The target is a UBP-type domain-containing protein from the Terrabacteria group.

Target sequence: MRYDATVIDPTVPPSGTGCVECDEVGGWWLHLRRCASCGHIGCCDNSPAQHATAHAAVTGHPVIRSFEPGEDWFWDYRTDSFMHGPPLAPPLHHPLDQPVPGPRGRVPADWRSRLNP

Starting nanobody, numbered sequentially along the chain: QVQLQESGGGLVQAGDSLRLSCAASGRTSRINVMGWFRQAPGKEREFVAGISRNGDITHYADFVKGRFTISRDNVKNTVYLQMNSLKPEDTAVYYCAAEEGRDFTNTGSFYTYWGQGTQVTVSS

This is the structural model for those sequences.
Amino acid sequence: MRYDATVIDPTVPPSGTGCVECDEVGGWWLHLRRCASCGHIGCCDNSPAQHATAHAAVTGHPVIRSFEPGEDWFWDYRTDSFMHGPPLAPPLHHPLDQPVPGPRGRVPADWRSRLNP
Amino acid sequence: QVQLQESGGGLVQAGDSLRLSCAASGRTSRINVMGWFRQAPGKEREFVAGISRNGDITHYADFVKGRFTISRDNVKNTVYLQMNSLKPEDTAVYYCAAEEGRDFTNTGSFYTYWGQGTQVTVSS
Repeated sequence: MRYDATVIDPTVPPSGTGCVECDEVGGWWLHLRRCASCGHIGCCDNSPAQHATAHAAVTGHPVIRSFEPGEDWFWDYRTDSFMHGPPLAPPLHHPLDQPVPGPRGRVPADWRSRLNP
Repeated sequence: QVQLQESGGGLVQAGDSLRLSCAASGRTSRINVMGWFRQAPGKEREFVAGISRNGDITHYADFVKGRFTISRDNVKNTVYLQMNSLKPEDTAVYYCAAEEGRDFTNTGSFYTYWGQGTQVTVSS
């Protein structure tokens, strides 16, 4: 597959299994996104903290991939649209037994009311 | 804000084809994904297929196995589901759905807008 190697590095593994910033501050996430440049894992836009979008804004890394099981789509913040991308270094998703929303023990009981639209 | 209207359902025999349509109206410029879900009686709604705004990206459930094709006509603001080689297990109400966010999920609980559904019945 052809791809823009200036913004996608398929050799970089994900930073971990959870949102980096949420793990630092004790937050929680709905879905996870993976930066296609540096492997940063951040929480999605429906999550309270929207760390994946904040990461893109701070770093200028414009492309993310879903880190959810069964999903392989990419988003390009420059064009505000979905795109194709190459296979990235494994793992391609968070562990199957990891809860959604996550992580265990930090998700409030009323989490549905706390999602961003 | 966004209204979705499905059409094209009906009663057909196994092996037949149908084409479903979903016309979108209202403030559609922010829609990033449109898709099809289905629900058979007594079962949970399940993802069938999705398509990005410009049509470049499509996604299909595993059970589709190349039998269905999603497409769109941006002039008409309409998304289609071409269903070939239909089987009795494809019998369901088919729903059109649309989403504005940066999420091409196959999980229906996160789609914002829904149509009323169109019945597809496949007899043996």

All structures and binding effects described here come from computation, and none has been measured.

## Round 1: F104->Y

The binder's F104, in CDR3, rests against target W73 and F82, and its backbone hydrogen bonds to W73. Consider F104->Y, which adds a hydroxyl to the ring and is predicted to worsen binding greatly. The variant has no reliable placement on the target. A likely reason is that the space by these aromatic residues cannot accommodate a longer, more polar side chain. The starting design remains the baseline.

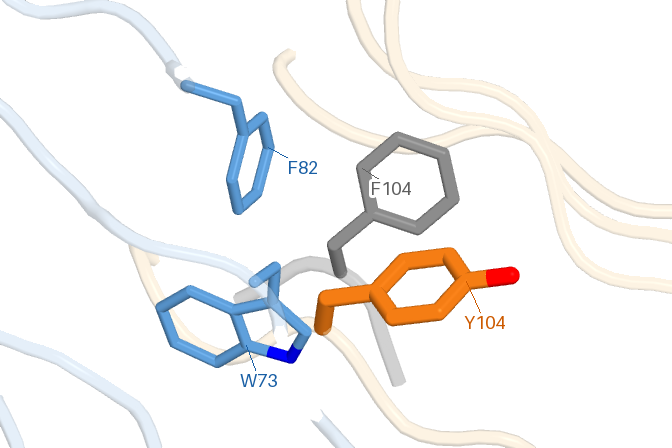
F104->Y beside target W73 and F82, with the old side chain in gray, the new one in orange and target residues in blue. These views use one predicted model apiece and draw its polar contacts as dashes; a bond that most other predictions lack is treated as absent in the text.

## Round 2: D103->E

The binder's D103, also in CDR3, forms a salt bridge with target R33 and a hydrogen bond to H31, while lying near the like-charged E71. Lengthening it to glutamate leaves the predicted hold neither tighter nor looser. E103 keeps both bonds, leans against H31 and no longer sits close to E71, but binder T105 loses its hydrogen bond to that residue. Either acid seems able to serve R33, and D103 stays.

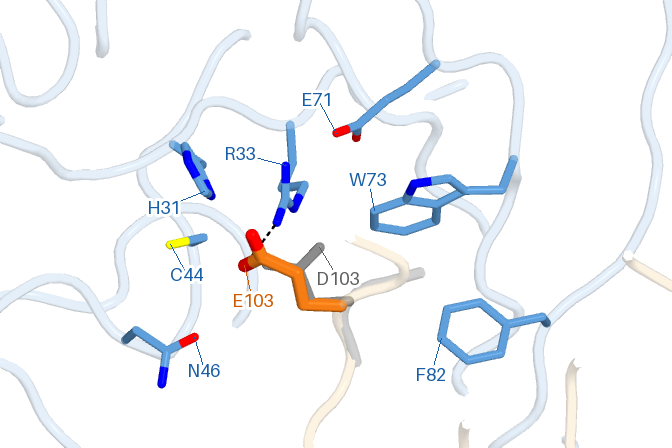
D103->E with nearby target residues, including H31, R33 and E71.

## Round 3: I57->T

In CDR2, the binder's I57 lies across target F82, M83 and H84. When introduced into this binder, I57->T severely impairs predicted binding, and no dependable complex emerges. Threonine keeps the branched shape but is shorter and carries a hydroxyl, so it probably covers this largely nonpolar stretch poorly. I57 is retained.

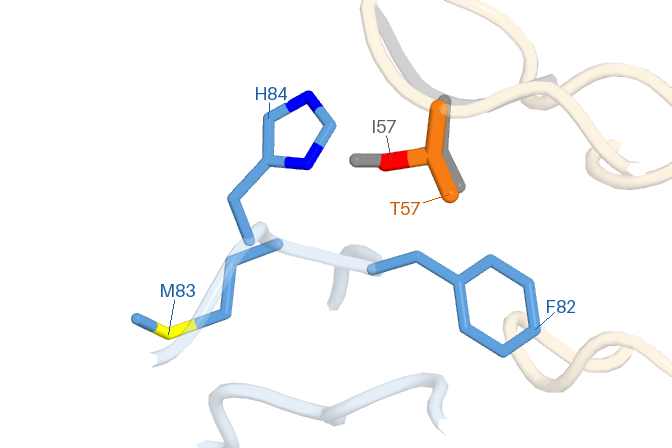
I57->T, overlaid on the baseline's pose, beside target F82, M83 and H84.

## Round 4: N106->R

The binder's N106, in CDR3, only grazes target G70 and E71. Following N106->R, the binder is expected to bind more tightly. The contacts do not explain this: R106 finds no lasting partner, and binder T105 loses its hydrogen bond to E71. A positive charge near the target's acidic E71 and D72 may help at a distance. This variant becomes the baseline.

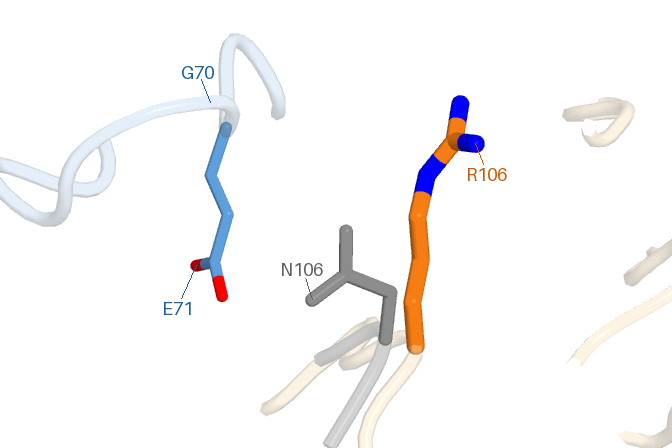
N106->R near target G70 and E71.

## Round 5: N32->I

The binder's N32, in CDR1, sits against target W75. Set against the baseline, the N32->I variant is predicted to bind more weakly. Yet I32 touches both W75 and F82, binder R53 gains a salt bridge with target D80, and binder E99 gains a hydrogen bond to target N46. The loss has no evident cause in these contacts, a reminder that a richer contact map need not mean a better design. N32 stays.

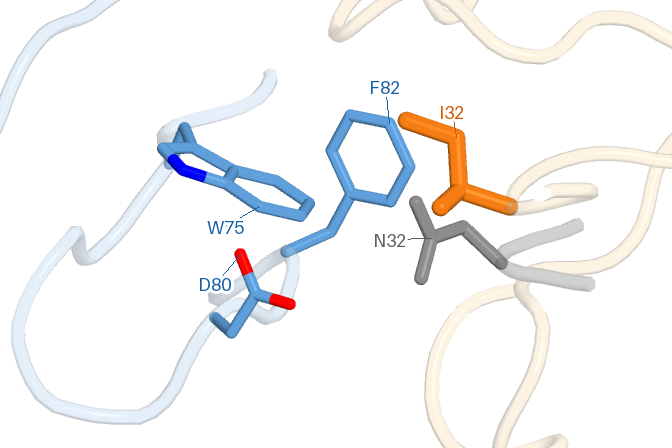
N32->I beside target W75, D80 and F82.

## Round 6: F104->I

The binder's F104 still lies against target W73 and F82, with a backbone hydrogen bond to W73. Consider F104->I, which the model expects to worsen binding sharply. As with tyrosine, the complex cannot be placed with confidence. Isoleucine is nonpolar but branches close to the backbone and lacks a flat ring, which suggests that shape matters here as well as hydrophobicity. F104 is kept.

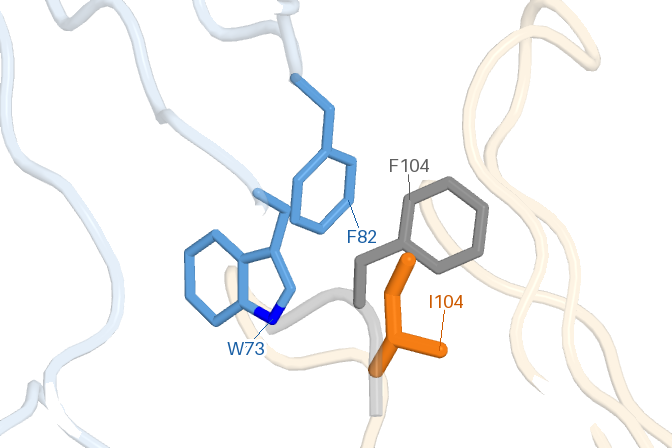
F104->I beside target W73 and F82.

## Round 7: D56->E

In the current baseline, the binder's CDR2 residue D56 makes only glancing contact with target H84. The change D56->E has no clear effect on the computed hold. E56 hydrogen bonds to H84 through its backbone, but the longer acidic side chain finds no partner and apparently adds little. The baseline is unchanged.

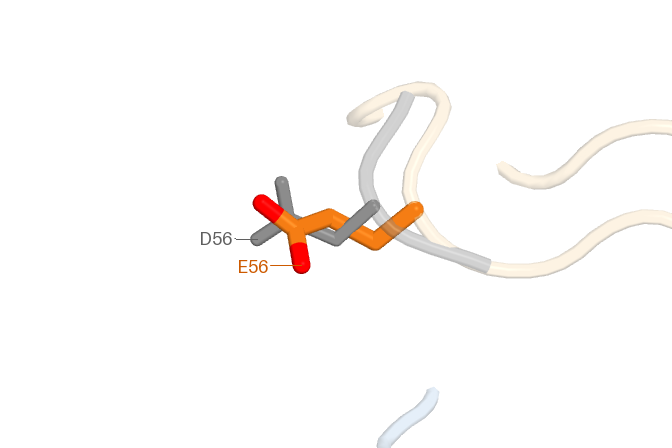
D56->E, with no target residue close enough to be drawn.

## Round 8: D56->V

The same binder residue, D56, which just brushes target H84, now becomes valine. This substitution improves predicted binding. V56 makes the backbone hydrogen bond to H84 and also nestles against that residue, while binder N54 gains a hydrogen bond to the backbone of target F82. Since the glutamate variant had the H84 bond without benefit, the gain more likely comes from trading an unpaired charge for a compact nonpolar group. V56 joins the baseline.

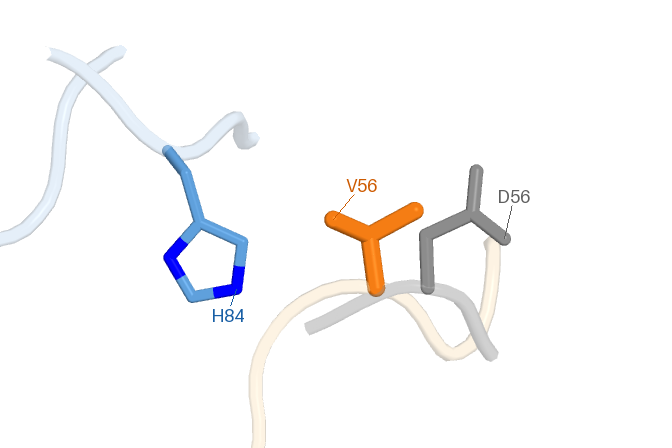
D56->V beside target H84.

## Round 9: S52->N

The binder's S52, in CDR2, lies against target F82. Following S52->N, the binder is expected to bind far less tightly, and the model settles on no trustworthy arrangement. Asparagine is only modestly larger than serine, so there may be very little spare room beside F82. S52 remains.

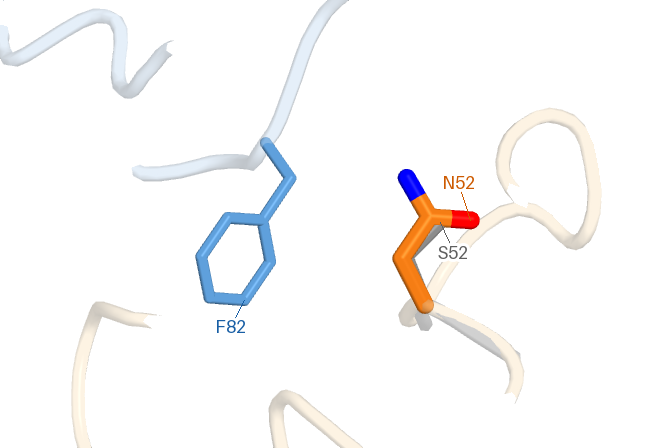
S52->N, overlaid on the baseline's pose, beside target F82.

## Round 10: S52->R

Arginine next replaces the binder's S52 at its contact with target F82. Compared with the baseline, the S52->R variant is predicted to bind much more weakly, again without a credible docked structure. An amide and a long cation fare alike, pointing to size as the shared problem. The small serine, which is kept, probably lets CDR2 approach the target closely.

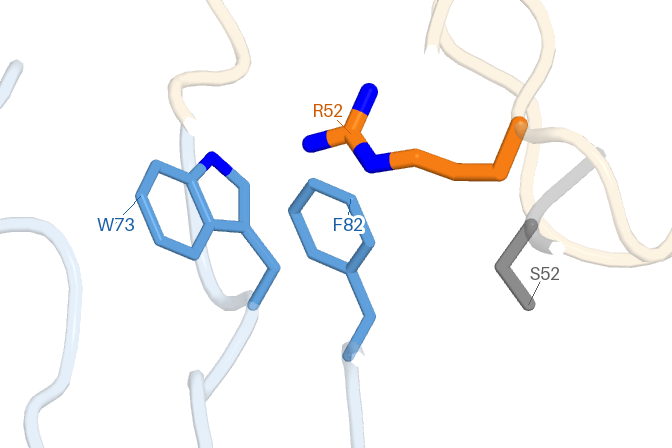
S52->R beside target W73 and F82.

## Round 11: S109->E

The binder's S109, in CDR3, has no consistent contact with the target. Consider S109->E, which is predicted to improve binding. E109 forms a salt bridge with R112, on a target helix. Glutamate plausibly supplies both the reach and the complementary charge that serine lacks, extending the interface. The baseline takes on E109.

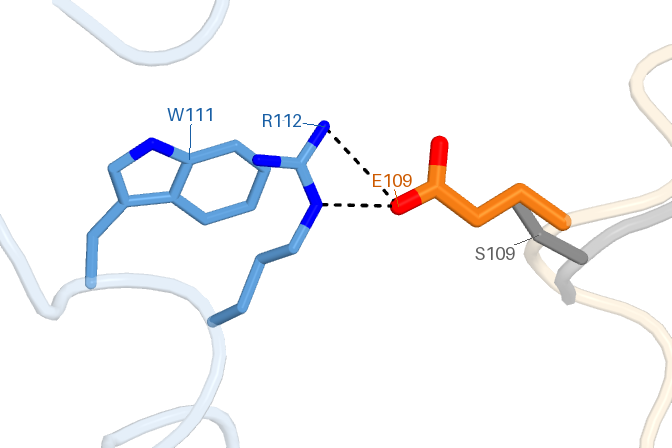
S109->E beside target W111 and R112.

## Round 12: T107->E

The binder's T107 is another CDR3 residue without a regular partner on the target. With the change T107->E, the computed hold becomes tighter. E107 hydrogen bonds to target H31, and binder V56 shows renewed contact with target H84. The longer side chain probably helps by bringing a good hydrogen bond acceptor within reach of the H31 ring. E107 is carried forward.

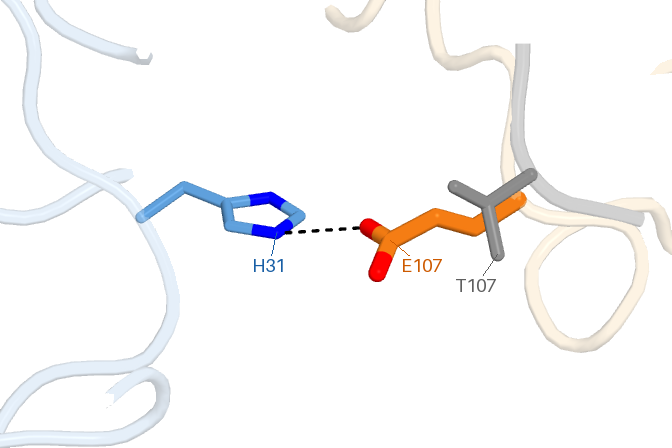
T107->E beside target H31.

## Round 13: E109->I

The binder's E109 is paired with target R112 in a salt bridge. When introduced into this binder, E109->I has little effect on predicted binding. I109 gives up the charge pair and lies against R112 and L115. Binder V56, I57 and F110 also pick up contacts with target M83, W73 and L115, respectively. Nonpolar contact seems to make up for the bridge, so reaching this patch may matter more than the chemistry used. E109 stays.

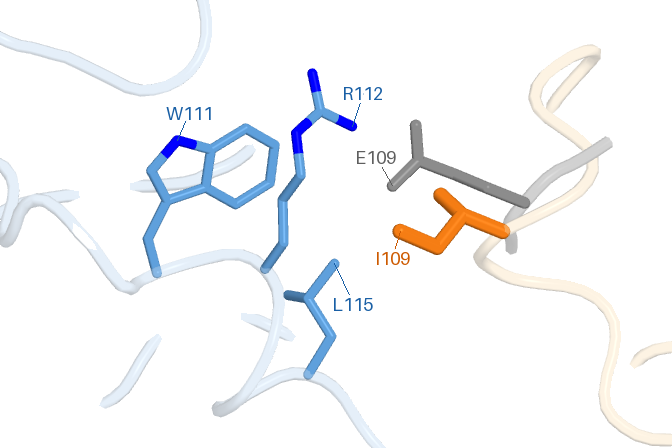
E109->I beside target W111, R112 and L115.

## Round 14: E99->L

The binder's E99, at the start of CDR3, makes no sustained contact with the target. Following E99->L, the binder is predicted to bind more tightly. L99 has no stable target contact either. Binder V56 gains contact with target M83, but hydrogen bonds disappear between binder R53 and target D80, binder D103 and target H31, and the binder's F104 backbone and target W73.

These shifts do not account for the gain. Leucine might support the CDR3 loop, or removing an acid might ease the approach to an acidic target surface. L99 enters the baseline.

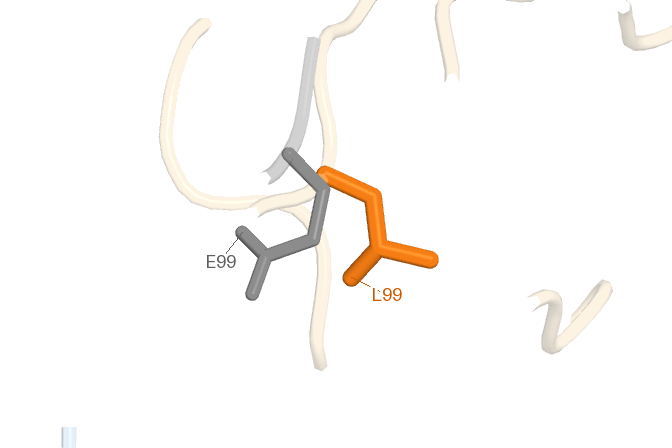
E99->L, with no target residue near enough to be shown.

## Round 15: F110->M

The binder's F110, in CDR3, sits among target L30, H31 and W111. The F110->M variant and the baseline are expected to bind about equally. M110 keeps L30 and touches N46, and the binder's F104 backbone regains its bond to target W73. Binder V56 loses target M83, and the salt bridges from binder R102 and E109 to target D80 and R112 lapse. A flexible nonpolar chain appears adequate here, but F110 is retained.

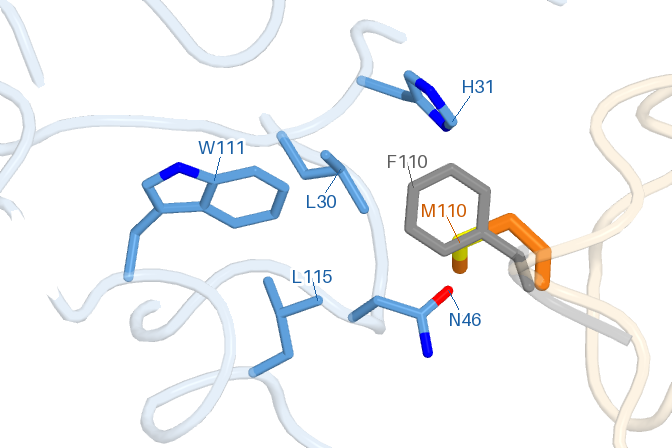
F110->M among target L30, H31, N46, W111 and L115.

## Round 16: F104->L

The binder's F104 now contacts target W73 and F82 without the backbone hydrogen bond. Consider F104->L, which is predicted to worsen binding, though less drastically than tyrosine or isoleucine did in earlier baselines. L104 touches both aromatic residues and restores the backbone bond, and binder D103 bonds to target H31 again. However, binder V56 loses target M83 and binder I57 loses target F82.

Leucine branches at the same carbon as phenylalanine and may mimic it partly. Together, the substitutions here suggest a site that prefers a flat, wholly nonpolar ring. F104 stays.

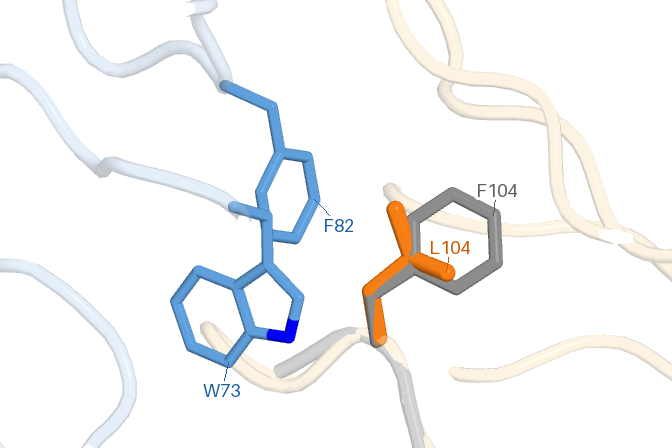
F104->L beside target W73 and F82.

## Round 17: R53->K

The binder's R53, in CDR2, originally hydrogen bonded to the backbone of target D80 but has no persistent contact in this baseline. The change R53->K leaves the modelled hold about the same. K53 likewise finds no firm partner, so exchanging one positive side chain for another probably alters little. R53 is kept.

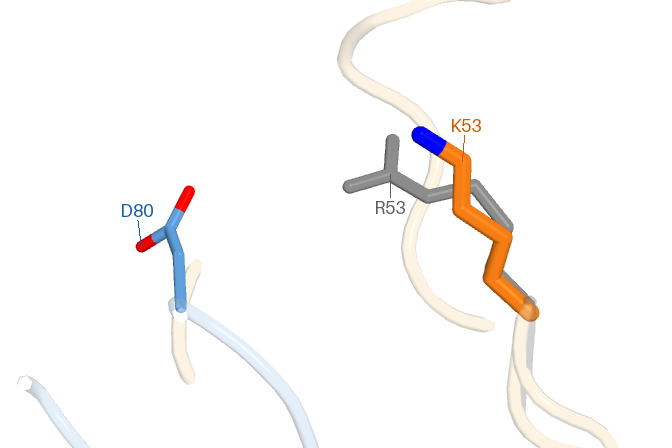
R53->K near target D80.

## Round 18: F110->Y

The binder's F110, against target L30, H31 and W111, is replaced by tyrosine. In this binder, F110->Y makes no appreciable difference to predicted binding. Y110 keeps L30 and H31 but not W111. Binder H59 gains contact with target W73, while binder V56 loses target M83. With both methionine and tyrosine tolerated, this site seems to accept varied bulky side chains. The baseline keeps F110.

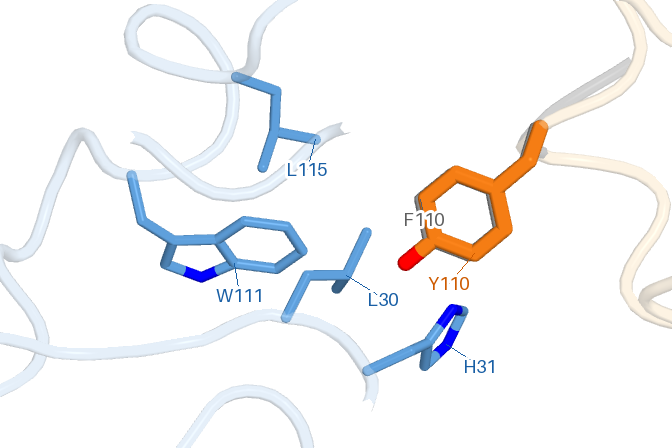
F110->Y among target L30, H31, W111 and L115.

## The resulting design

The best design is the baseline reached in round 14, carrying D56->V, E99->L, N106->R, T107->E and S109->E. It is predicted to bind far better than the starting nanobody, with a confidently modelled interface.

Final sequence: QVQLQESGGGLVQAGDSLRLSCAASGRTSRINVMGWFRQAPGKEREFVAGISRNGVITHYADFVKGRFTISRDNVKNTVYLQMNSLKPEDTAVYYCAALEGRDFTREGEFYTYWGQGTQVTVSS

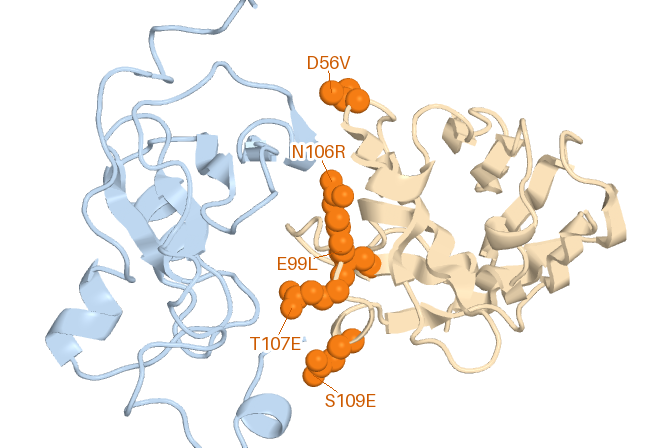
The final complex, with the target in pale blue, the binder in pale orange and side chains that differ from the start as orange spheres.

## What the predictions favor

The predictions favor a close fit around target W73 and the stretch from F82 to H84. On the binder, this means phenylalanine at 104, a small residue at 52, and nonpolar side chains at 56 and 57. Binder V33 and N54 also engage target F82, while N32 rests on target W75.

Around this core, CDR3 supplies complementary polar groups. Binder R102, which is never varied, pairs with target D45 and D80 and lies along W75 and Y77. An acid at binder position 103 meets target R33, and glutamate at 107 reaches target H31. Position 109 can engage target R112 with glutamate or isoleucine, and 110 can cover target L30 with phenylalanine, tyrosine or methionine. Leucine at 99 and arginine at 106 are favored without steady target contacts.

The predictions argue against enlarging binder S52, putting threonine at 57 or isoleucine at 32, and replacing F104, even with a close relative. They favor preserving this core and seeking gains at its margins, where side chains make little or no contact.